# Substitutions in a minibinder against the acetolactate synthase small subunit

The target is the acetolactate synthase small subunit from Campylobacter.

Target sequence: MRRVLSVVVLNEHGVLSRISGLFSGRGYNIDSLTVAPVPNSEFSRITIVTSGDEHTIEQIIKQLHKLISTYKVIDNGIFVEREMVLVKVSLNENFAGLDAILKSANGTITHADEHNIIIMACDSSAHIDNFIKVMKKYNPIQIVRSGSAMMECE

Starting binder sequence: LFIFLHFKGAEKDPLNRRIKQRKMDLAIEIFDRMAEAGPDADSNPEIQRLHDEAMRANAELHTRLFRAQ

The predicted pose of the binder on its target:
């Protein structure tokens, strides 16, 4: 099962290393990591996407709460999650169908030169997974995928 | 500066696992240097260089995973 967790932590040396060590030392999985400073504060928001059974995820949340630098763990509730992908495609490719795909995925061309275009999409993780699969048709030169950003609705 | 790294799907291939670990190590270093630099972190050239390296490693892993499908 997939879980999105946000941890608000003090900006101190070693905090991310301790989180990483907690995951690696217990064999917990990390699918993505996003770190964003909280403006005008001593805190950062660390958003982790993990996978495991319900017991494993419960242990991860418990261990995150035990870290001294932890201010808050956001592990449930209603939230917005988004990730971004950039896809570079050669102008030598056949672009048949690309307009329909971009329209469907709310994708845009953010850069074009004489050799390549770069396409961006920003959506839920499942939609980005599907978009990448569809883009295989155009033989992408390069793909950059962000980790998930998450914000609680409350 | 934001750190935003994606790791999913790498577990069967030793090179992909090494790239994943390198990305995590870069994230840790960036975080620690940002904590040390305080308000000036966004303008620090060394932090910017590490961030660029992490983004390149992120792109490398995703491109490898995509092509293997």
């Amino acid at each position: 099962m997939r879980r999105v967790l946000s941890v608000v932590v003090l900006n101190e040396h070693g905090v991310l290393s301790r989180i990483s060590g907690l995951f690696s030392g217990r064999g917990y999985n990390i699918d993505s990591l996003t770190v964003a400073p909280v403006p005008n504060s001593e805190f950062s928001r660390i958003t982790i996407v993990t996978s495991g059974d319900e017991h494993t995820i419960e242990q991860i949340i418990k261990q995150l709460h035990k870290l001294i630098s932890t201010y808050k763990v956001i592990d449930n509730g209603i939230f917005v999650e988004r990730e971004m992908v950039l896809v570079k495609v050669s102008l030598n490719e056949n672009f048949a169908g690309l307009d329909a795909i971009l329209k469907s995925a709310n994708g845009t061309i953010t850069h074009a030169d004489e050799h390549n275009i770069i396409i961006m999409a920003c959506d839920s993780s499942a939609h980005i997974d599907n978009f990448i699969k569809v883009m295989k048709k155009y033989n992408p030169i390069q793909i950059v995928r962000s980790g998930s950003a998450m914000m609680e609705c409350e | 500066l934001f750190i935003f790294l994606h790791f999913k799907g790498a577990e069967k291939d030793p090179l992909n696992r090494r790239i994943k670990q390198r990305k995590m190590d870069l994230a840790i270093e960036i975080f620690d240097r940002m904590a040390e630099a305080g308000p000036d972190a966004d303008s620090n050239p060394e932090i910017q260089r590490l961030h660029d390296e992490a983004m390149r490693a992120n792109a490398e892993l995703h491109t490898r995973l995509f092509r293997a499908q």

Every structure described here, and every gain, loss or lack of change in binding, is computed rather than measured.

## Isoleucine in place of Phe2

Isoleucine in place of the binder's Phe2 is predicted to benefit binding. Both side chains rest against target Ala36 from the loop before the binder's first strand, so an aromatic ring seems unnecessary there. Binder Lys20 also gains a hydrogen bond to the backbone of target Ile30, though the local contacts do not explain the improvement. Ile2 is carried forward.

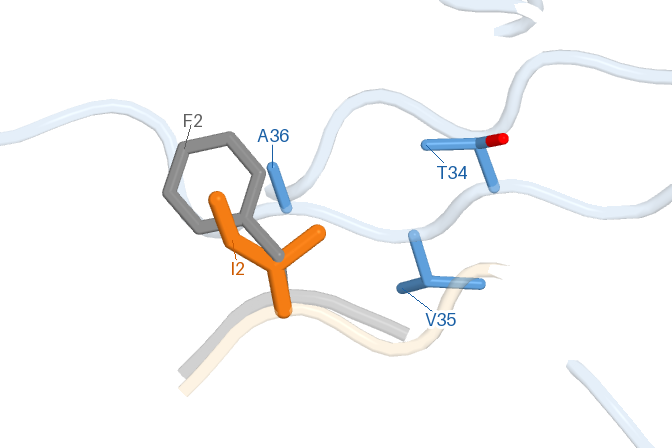
Isoleucine (orange) in place of Phe2 (gray), with target Thr34, Val35 and Ala36 (blue). In every panel, a dashed line is a polar contact in that particular model; the text goes by what most predictions agree on, which may be fewer bonds.

## Methionine in place of Ile3

Against the target, methionine in place of Ile3 makes for a far worse predicted binder. Ile3, in the first strand, pairs its backbone with that of target Val35 and packs against the same residue. With methionine, the binder cannot be placed reliably on the target. Beta-branched side chains favor extended strands, so flexible methionine may support this pairing poorly.

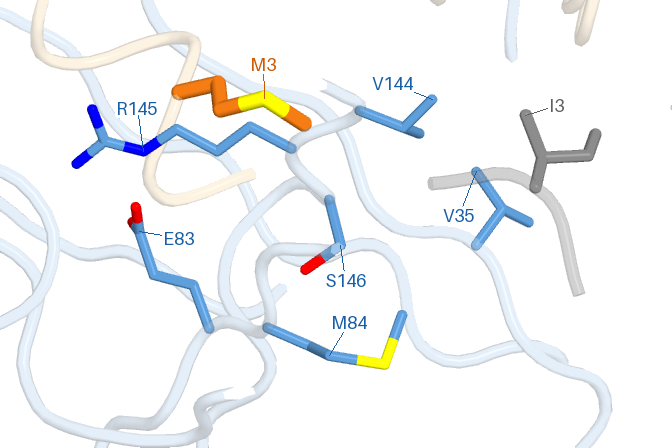
Methionine in place of Ile3, overlaid on the earlier design's pose, with target Val35, Glu83, Met84 and Val144 to Ser146.

## Leucine in place of Ala35

In silico, affinity with leucine in place of Ala35 declines relative to the best design so far. This first-helix position touches target Asn11 and Glu12 with either side chain. Binder Phe31 gains contact with target Ser44, but binder Glu36 loses its hydrogen bond to target His13. The extra bulk may nudge the helix away from the target loop.

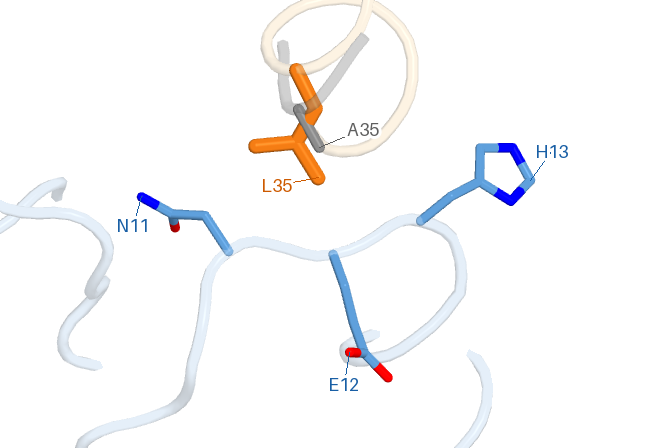
Leucine in place of Ala35, beside target Asn11, Glu12 and His13.

## Glycine in place of Asn58

Relative to the best design so far, glycine in place of Asn58 weakens the modelled association. Asn58, in the second helix, hydrogen-bonds to the backbone of target Arg145, whereas glycine only grazes target Ile143. The lost bond and glycine's low helix propensity could both contribute.

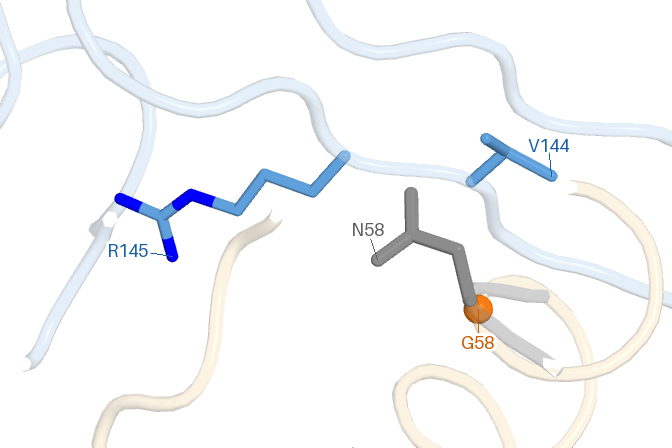
Glycine in place of Asn58, near target Val144 and Arg145.

## Leucine in place of Ala54

Leucine in place of Ala54 appears beneficial to predicted binding. Neither residue keeps a consistent contact with the target from this second-helix position. Elsewhere, binder Phe4, Leu5 and Thr63 gain packing against target Arg145, Leu33 and Gln142, respectively, while some packing around the first strand is lost. The effect is probably indirect, perhaps through the binder's own fold. Leu54 is carried forward with Ile2.

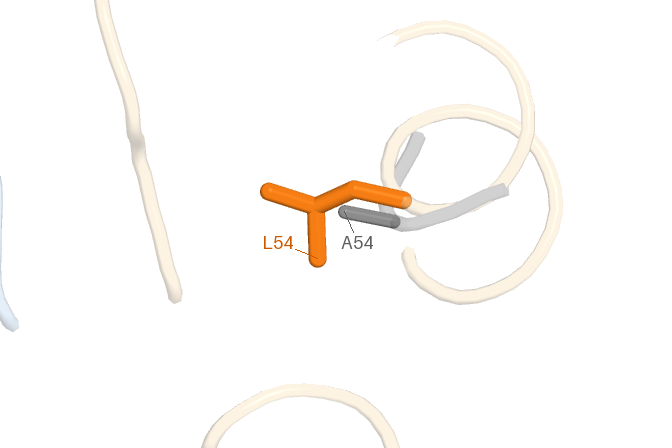
Leucine in place of Ala54, with no target residue near enough to be drawn.

## Arginine in place of Lys8

Arginine in place of Lys8 makes for an essentially unchanged binder in the prediction. Either residue, in the loop after the first strand, packs against target Asp31 and pairs with its backbone. Arginine adds a salt bridge to target Asp129 but also approaches the positive charge of target Arg145, and the attraction and repulsion may cancel. Lys8 stays.

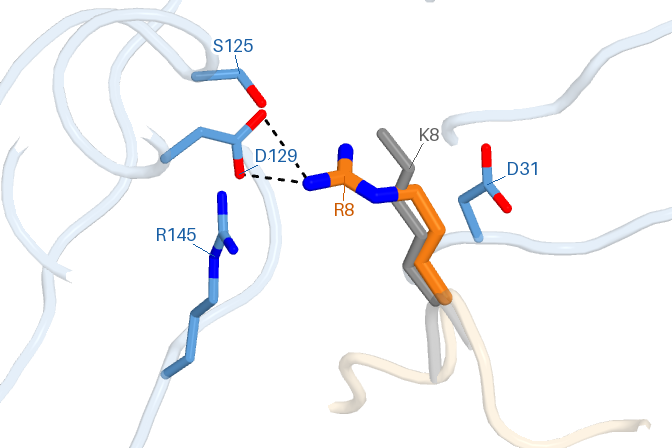
Arginine in place of Lys8, with target Asp31, Asp129 and Arg145.

## Tyrosine in place of Ala59

With tyrosine in place of Ala59, computed affinity falls below that of the best design so far. From the second helix, alanine only brushes target Gln142 to Val144. Tyrosine packs against target Val144, but binder Met34 loses contact with target Pro37, and binder Thr63 with target Gln142. Making room for the ring may disturb the fit elsewhere.

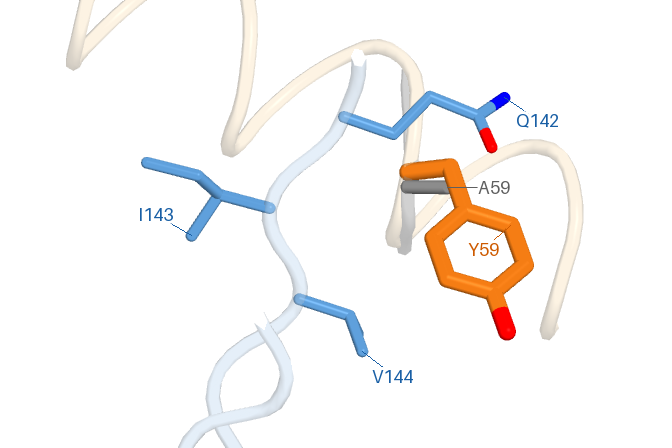
Tyrosine in place of Ala59, facing target Gln142, Ile143 and Val144.

## Serine in place of His62

Compared with the best design so far, serine in place of His62 strengthens the predicted association. Histidine, in the second helix, lies against target Val144 and Arg145 and hydrogen-bonds to the latter's backbone. Serine keeps that bond while packing against target Ile143 and Val144.

Among other shifts, binder Leu5 gains backbone pairing with target Ser146, and binder His6 reaches target Gly147. The smaller side chain may let this target segment settle against the binder's strand. Ser62 is carried forward with Ile2 and Leu54.

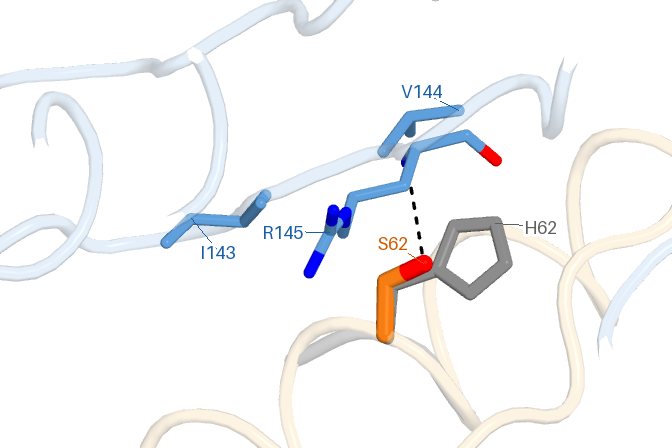
Serine in place of His62, with target Ile143, Val144 and Arg145.

## Methionine in place of Ala27

Methionine in place of Ala27 appears highly detrimental to modelled binding. Alanine, in the first helix, scarcely reaches target Leu16, while methionine contacts target Leu16, Leu33 and Val35. However, binder Ile3 and Leu5 lose their packing against target Val35 and Leu33, and Leu5 no longer pairs with target Ser146. Methionine seems to compete for a hydrophobic surface that the binder's strand already uses.

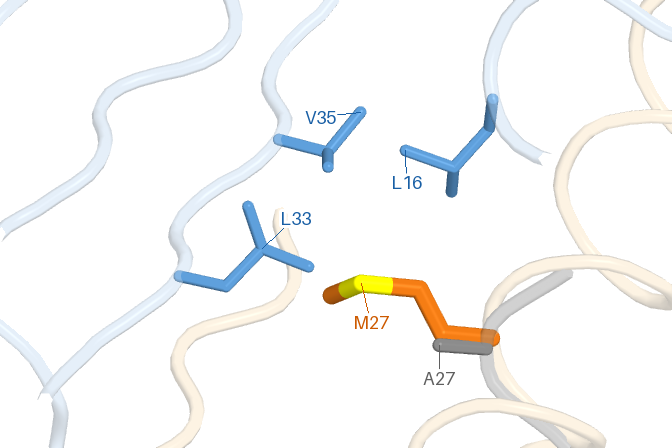
Methionine in place of Ala27, with target Leu16, Leu33 and Val35.

## Methionine in place of Phe31

Against the target, methionine in place of Phe31 is expected to make a worse binder. Phe31 projects from the first helix onto target Val15, Leu16 and Val35. Methionine keeps these partners and adds target Ile46, while binder Ala35 loses contact with target Asn11. A rigid, broad ring may fill this hydrophobic patch better than a flexible chain with longer reach.

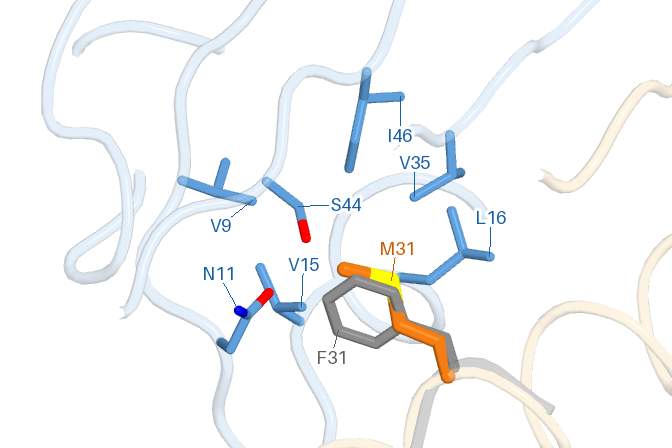
Methionine in place of Phe31, among target Asn11, Val15, Leu16, Val35 and Ile46.

## Phenylalanine in place of Ile2

In silico, the variant with phenylalanine in place of Ile2 has an affinity on par with the best design so far. The restored ring keeps the contact with target Ala36 and adds target Pro37. Isoleucine's earlier advantage does not reappear, suggesting that it depends on the rest of the sequence. Ile2 is retained.

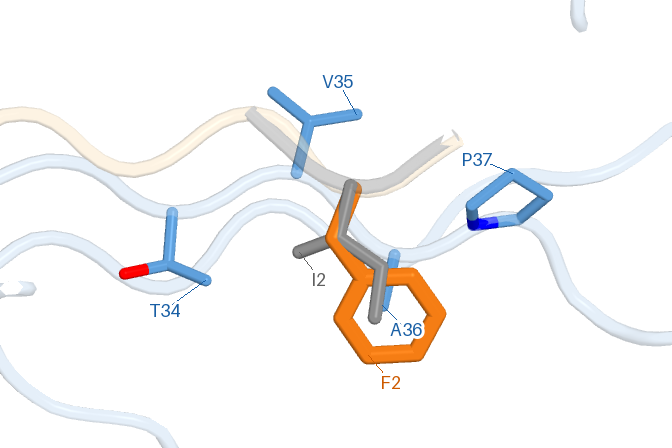
Phenylalanine in place of Ile2, beside target Thr34 to Pro37.

## Arginine in place of Ile3

Relative to the best design so far, arginine in place of Ile3 greatly weakens the computed association. The backbone pairing and packing with target Val35 disappear, leaving only a glancing contact with target Thr34. Charge is probably unwelcome here, but since uncharged methionine also fares very poorly, isoleucine's branched shape seems to matter as well.

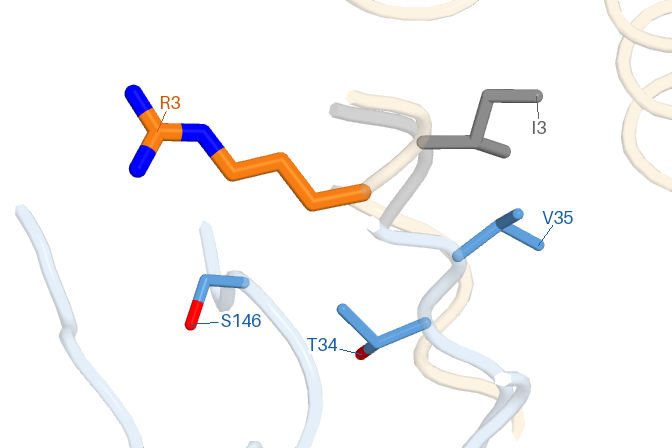
Arginine in place of Ile3, with target Thr34, Val35 and Ser146.

## Histidine in place of Phe31

Histidine in place of Phe31 appears detrimental to predicted binding. It hydrogen-bonds to target Asn11 and Ser44 and still touches target Leu16, but gives up phenylalanine's packing against target Val15 and Val35. The polar bonds apparently do not repay the loss of hydrophobic contact.

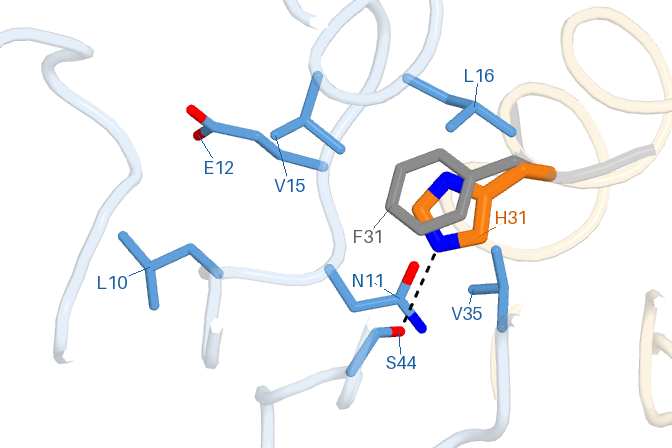
Histidine in place of Phe31, among target Asn11, Val15, Leu16, Val35 and Ser44.

## Glutamine in place of Asp32

Glutamine in place of Asp32 makes for a poorer binder in the model. Asp32, in the first helix, rests against target His13 and hydrogen-bonds to the backbone of target Gly14. Glutamine preserves these interactions and adds a hydrogen bond to His13, but binder Glu36 loses its own bond to that histidine, and binder Phe31 trades target Val15 for Ser44. The longer, neutral side chain may shift how the helix sits.

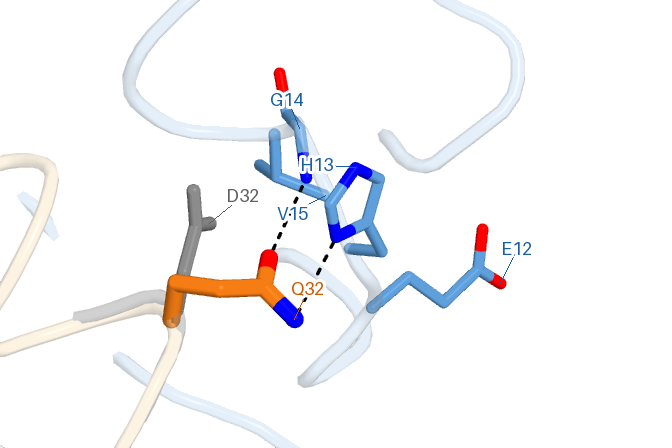
Glutamine in place of Asp32, beside target Glu12 to Val15.

## Isoleucine in place of Gln69

With isoleucine in place of Gln69, computed affinity roughly matches that of the best design so far. The binder's terminal residue hydrogen-bonds to target Lys136 through its backbone in both cases, which may explain why the side chain matters little. Binder Leu5 loses its pairing with target Ser146 at no evident cost. Gln69 stays.

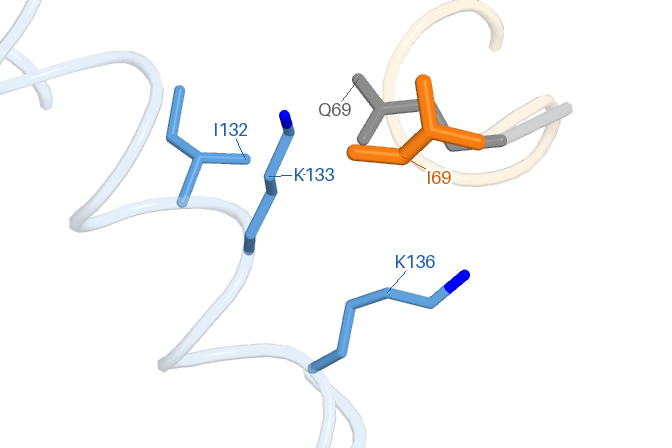
Isoleucine in place of Gln69, near target Ile132, Lys133 and Lys136.

## Histidine in place of Asp32

Compared with the best design so far, histidine in place of Asp32 weakens the predicted association. It still touches target His13 but lacks aspartate's bond to the backbone of target Gly14. As with glutamine, binder Glu36 releases target His13 and binder Phe31 leaves target Val15. These shared losses suggest that a short, negatively charged side chain seats the helix best against this loop.

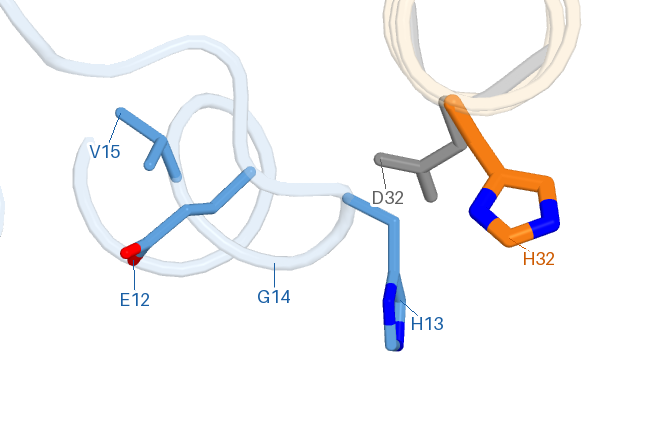
Histidine in place of Asp32, beside target Glu12 to Val15.

## Tyrosine in place of Phe4

Tyrosine in place of Phe4 appears inconsequential for modelled binding. Phe4, in the first strand, contacts target Thr34 and Ser146. Tyrosine keeps only the latter, and binder Leu5 loses its backbone bond to that serine. The added hydroxyl finds no hydrogen-bonding partner on the target, and Phe4 is retained.

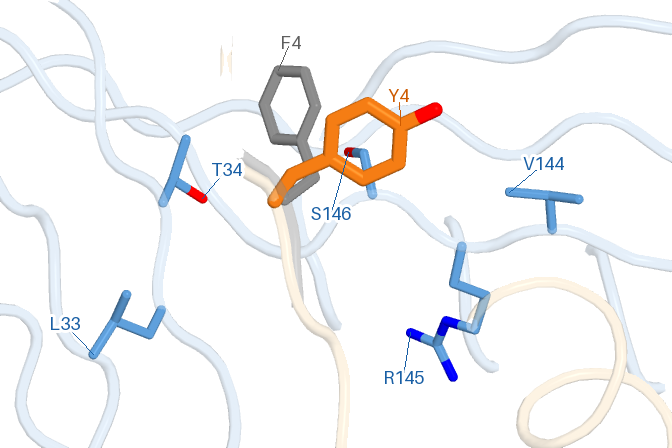
Tyrosine in place of Phe4, with target Leu33, Thr34 and Val144 to Ser146.

## Threonine in place of Phe4

Against the target, threonine in place of Phe4 makes for a binder of about the same predicted strength. It keeps the ring's contacts with target Thr34 and Ser146, and adds hydrogen bonds to Thr34 and the backbone of target Gly147. Binder Leu5, however, loses its packing against target Leu33 and its pairing with Ser146. Gains and losses may balance, and Phe4 stays.

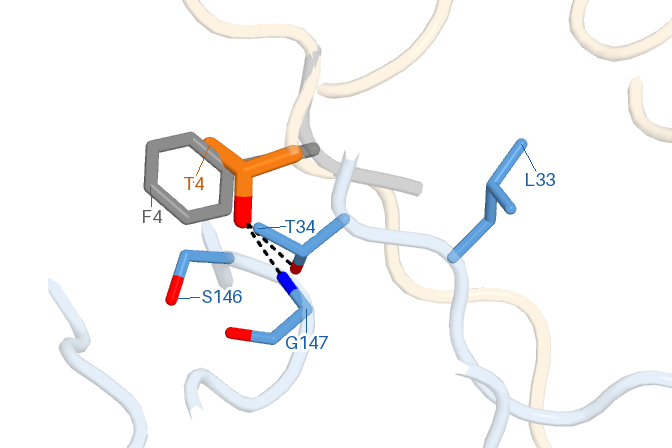
Threonine in place of Phe4, with target Leu33, Thr34, Ser146 and Gly147.

## Arginine in place of Lys8, with Ser62 present

In silico, arginine in place of Lys8 again leaves affinity level with the best design so far, which now includes Ser62. Arginine preserves lysine's contacts with target Asp31, and its salt bridge to target Asp129 again comes with a close approach to target Arg145. The same charge trade-off seems to apply, and the substitution is not kept.

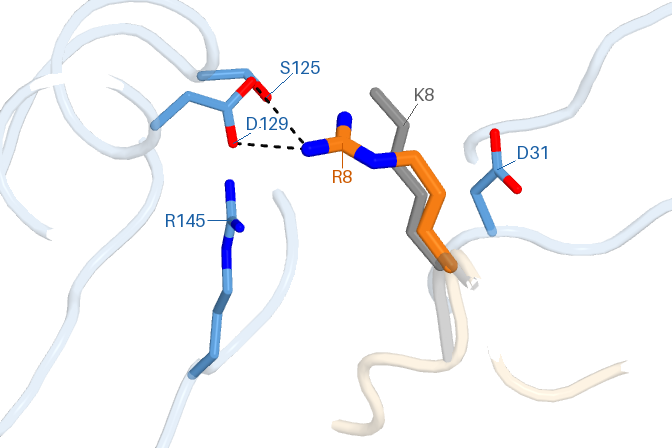
Arginine in place of Lys8, near target Asp31, Ser125, Asp129 and Arg145.

## Ile2, Leu54 and Ser62 together

The best design overall has isoleucine in place of Phe2, leucine in place of Ala54 and serine in place of His62. It is predicted to bind far better than the starting design, and its interface is modelled with confidence.

Final binder sequence: LIIFLHFKGAEKDPLNRRIKQRKMDLAIEIFDRMAEAGPDADSNPEIQRLHDELMRANAELSTRLFRAQ

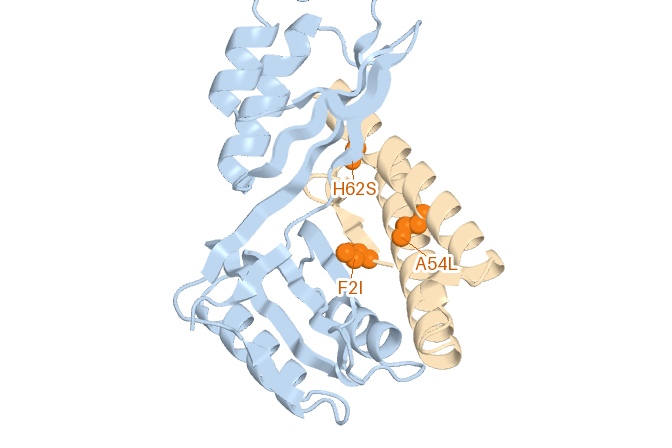
The whole final complex, with the target pale blue, the binder pale orange and the substituted side chains as orange spheres.

## What the predictions favor

The predictions favor a binder whose first strand and following loop pair with the target's backbone: binder Ile3 with target Val35, Leu5 with target Leu33 and Ser146, and Phe7 and Lys8 with target Asp31. Binder position 3 strongly prefers branched, hydrophobic isoleucine to methionine or arginine. In the final sequence context, binder positions 2, 4, 8 and 69 tolerate the alternatives tried.

In the binder's first helix, the favored residues are a nonpolar aromatic ring at 31 for target Val15, Leu16 and Val35, and a short acidic side chain at 32 for target His13 and Gly14. In the second helix, they are asparagine rather than glycine at 58, leucine at the noncontacting position 54, and a small hydrogen-bonding serine at 62. Binder Thr63 and Arg67 bond to the target's backbone, and Phe66 lies against target Ile132, Lys136, Pro140 and Ile143, although no variant tests these binder positions.

The predictions disfavor the bulkier replacements tried for binder Ala27, Ala35 and Ala59, most strongly at position 27. They also caution against judging a side chain by its own new contacts, since extra packing or an extra hydrogen bond here often comes at the expense of interactions elsewhere in the interface.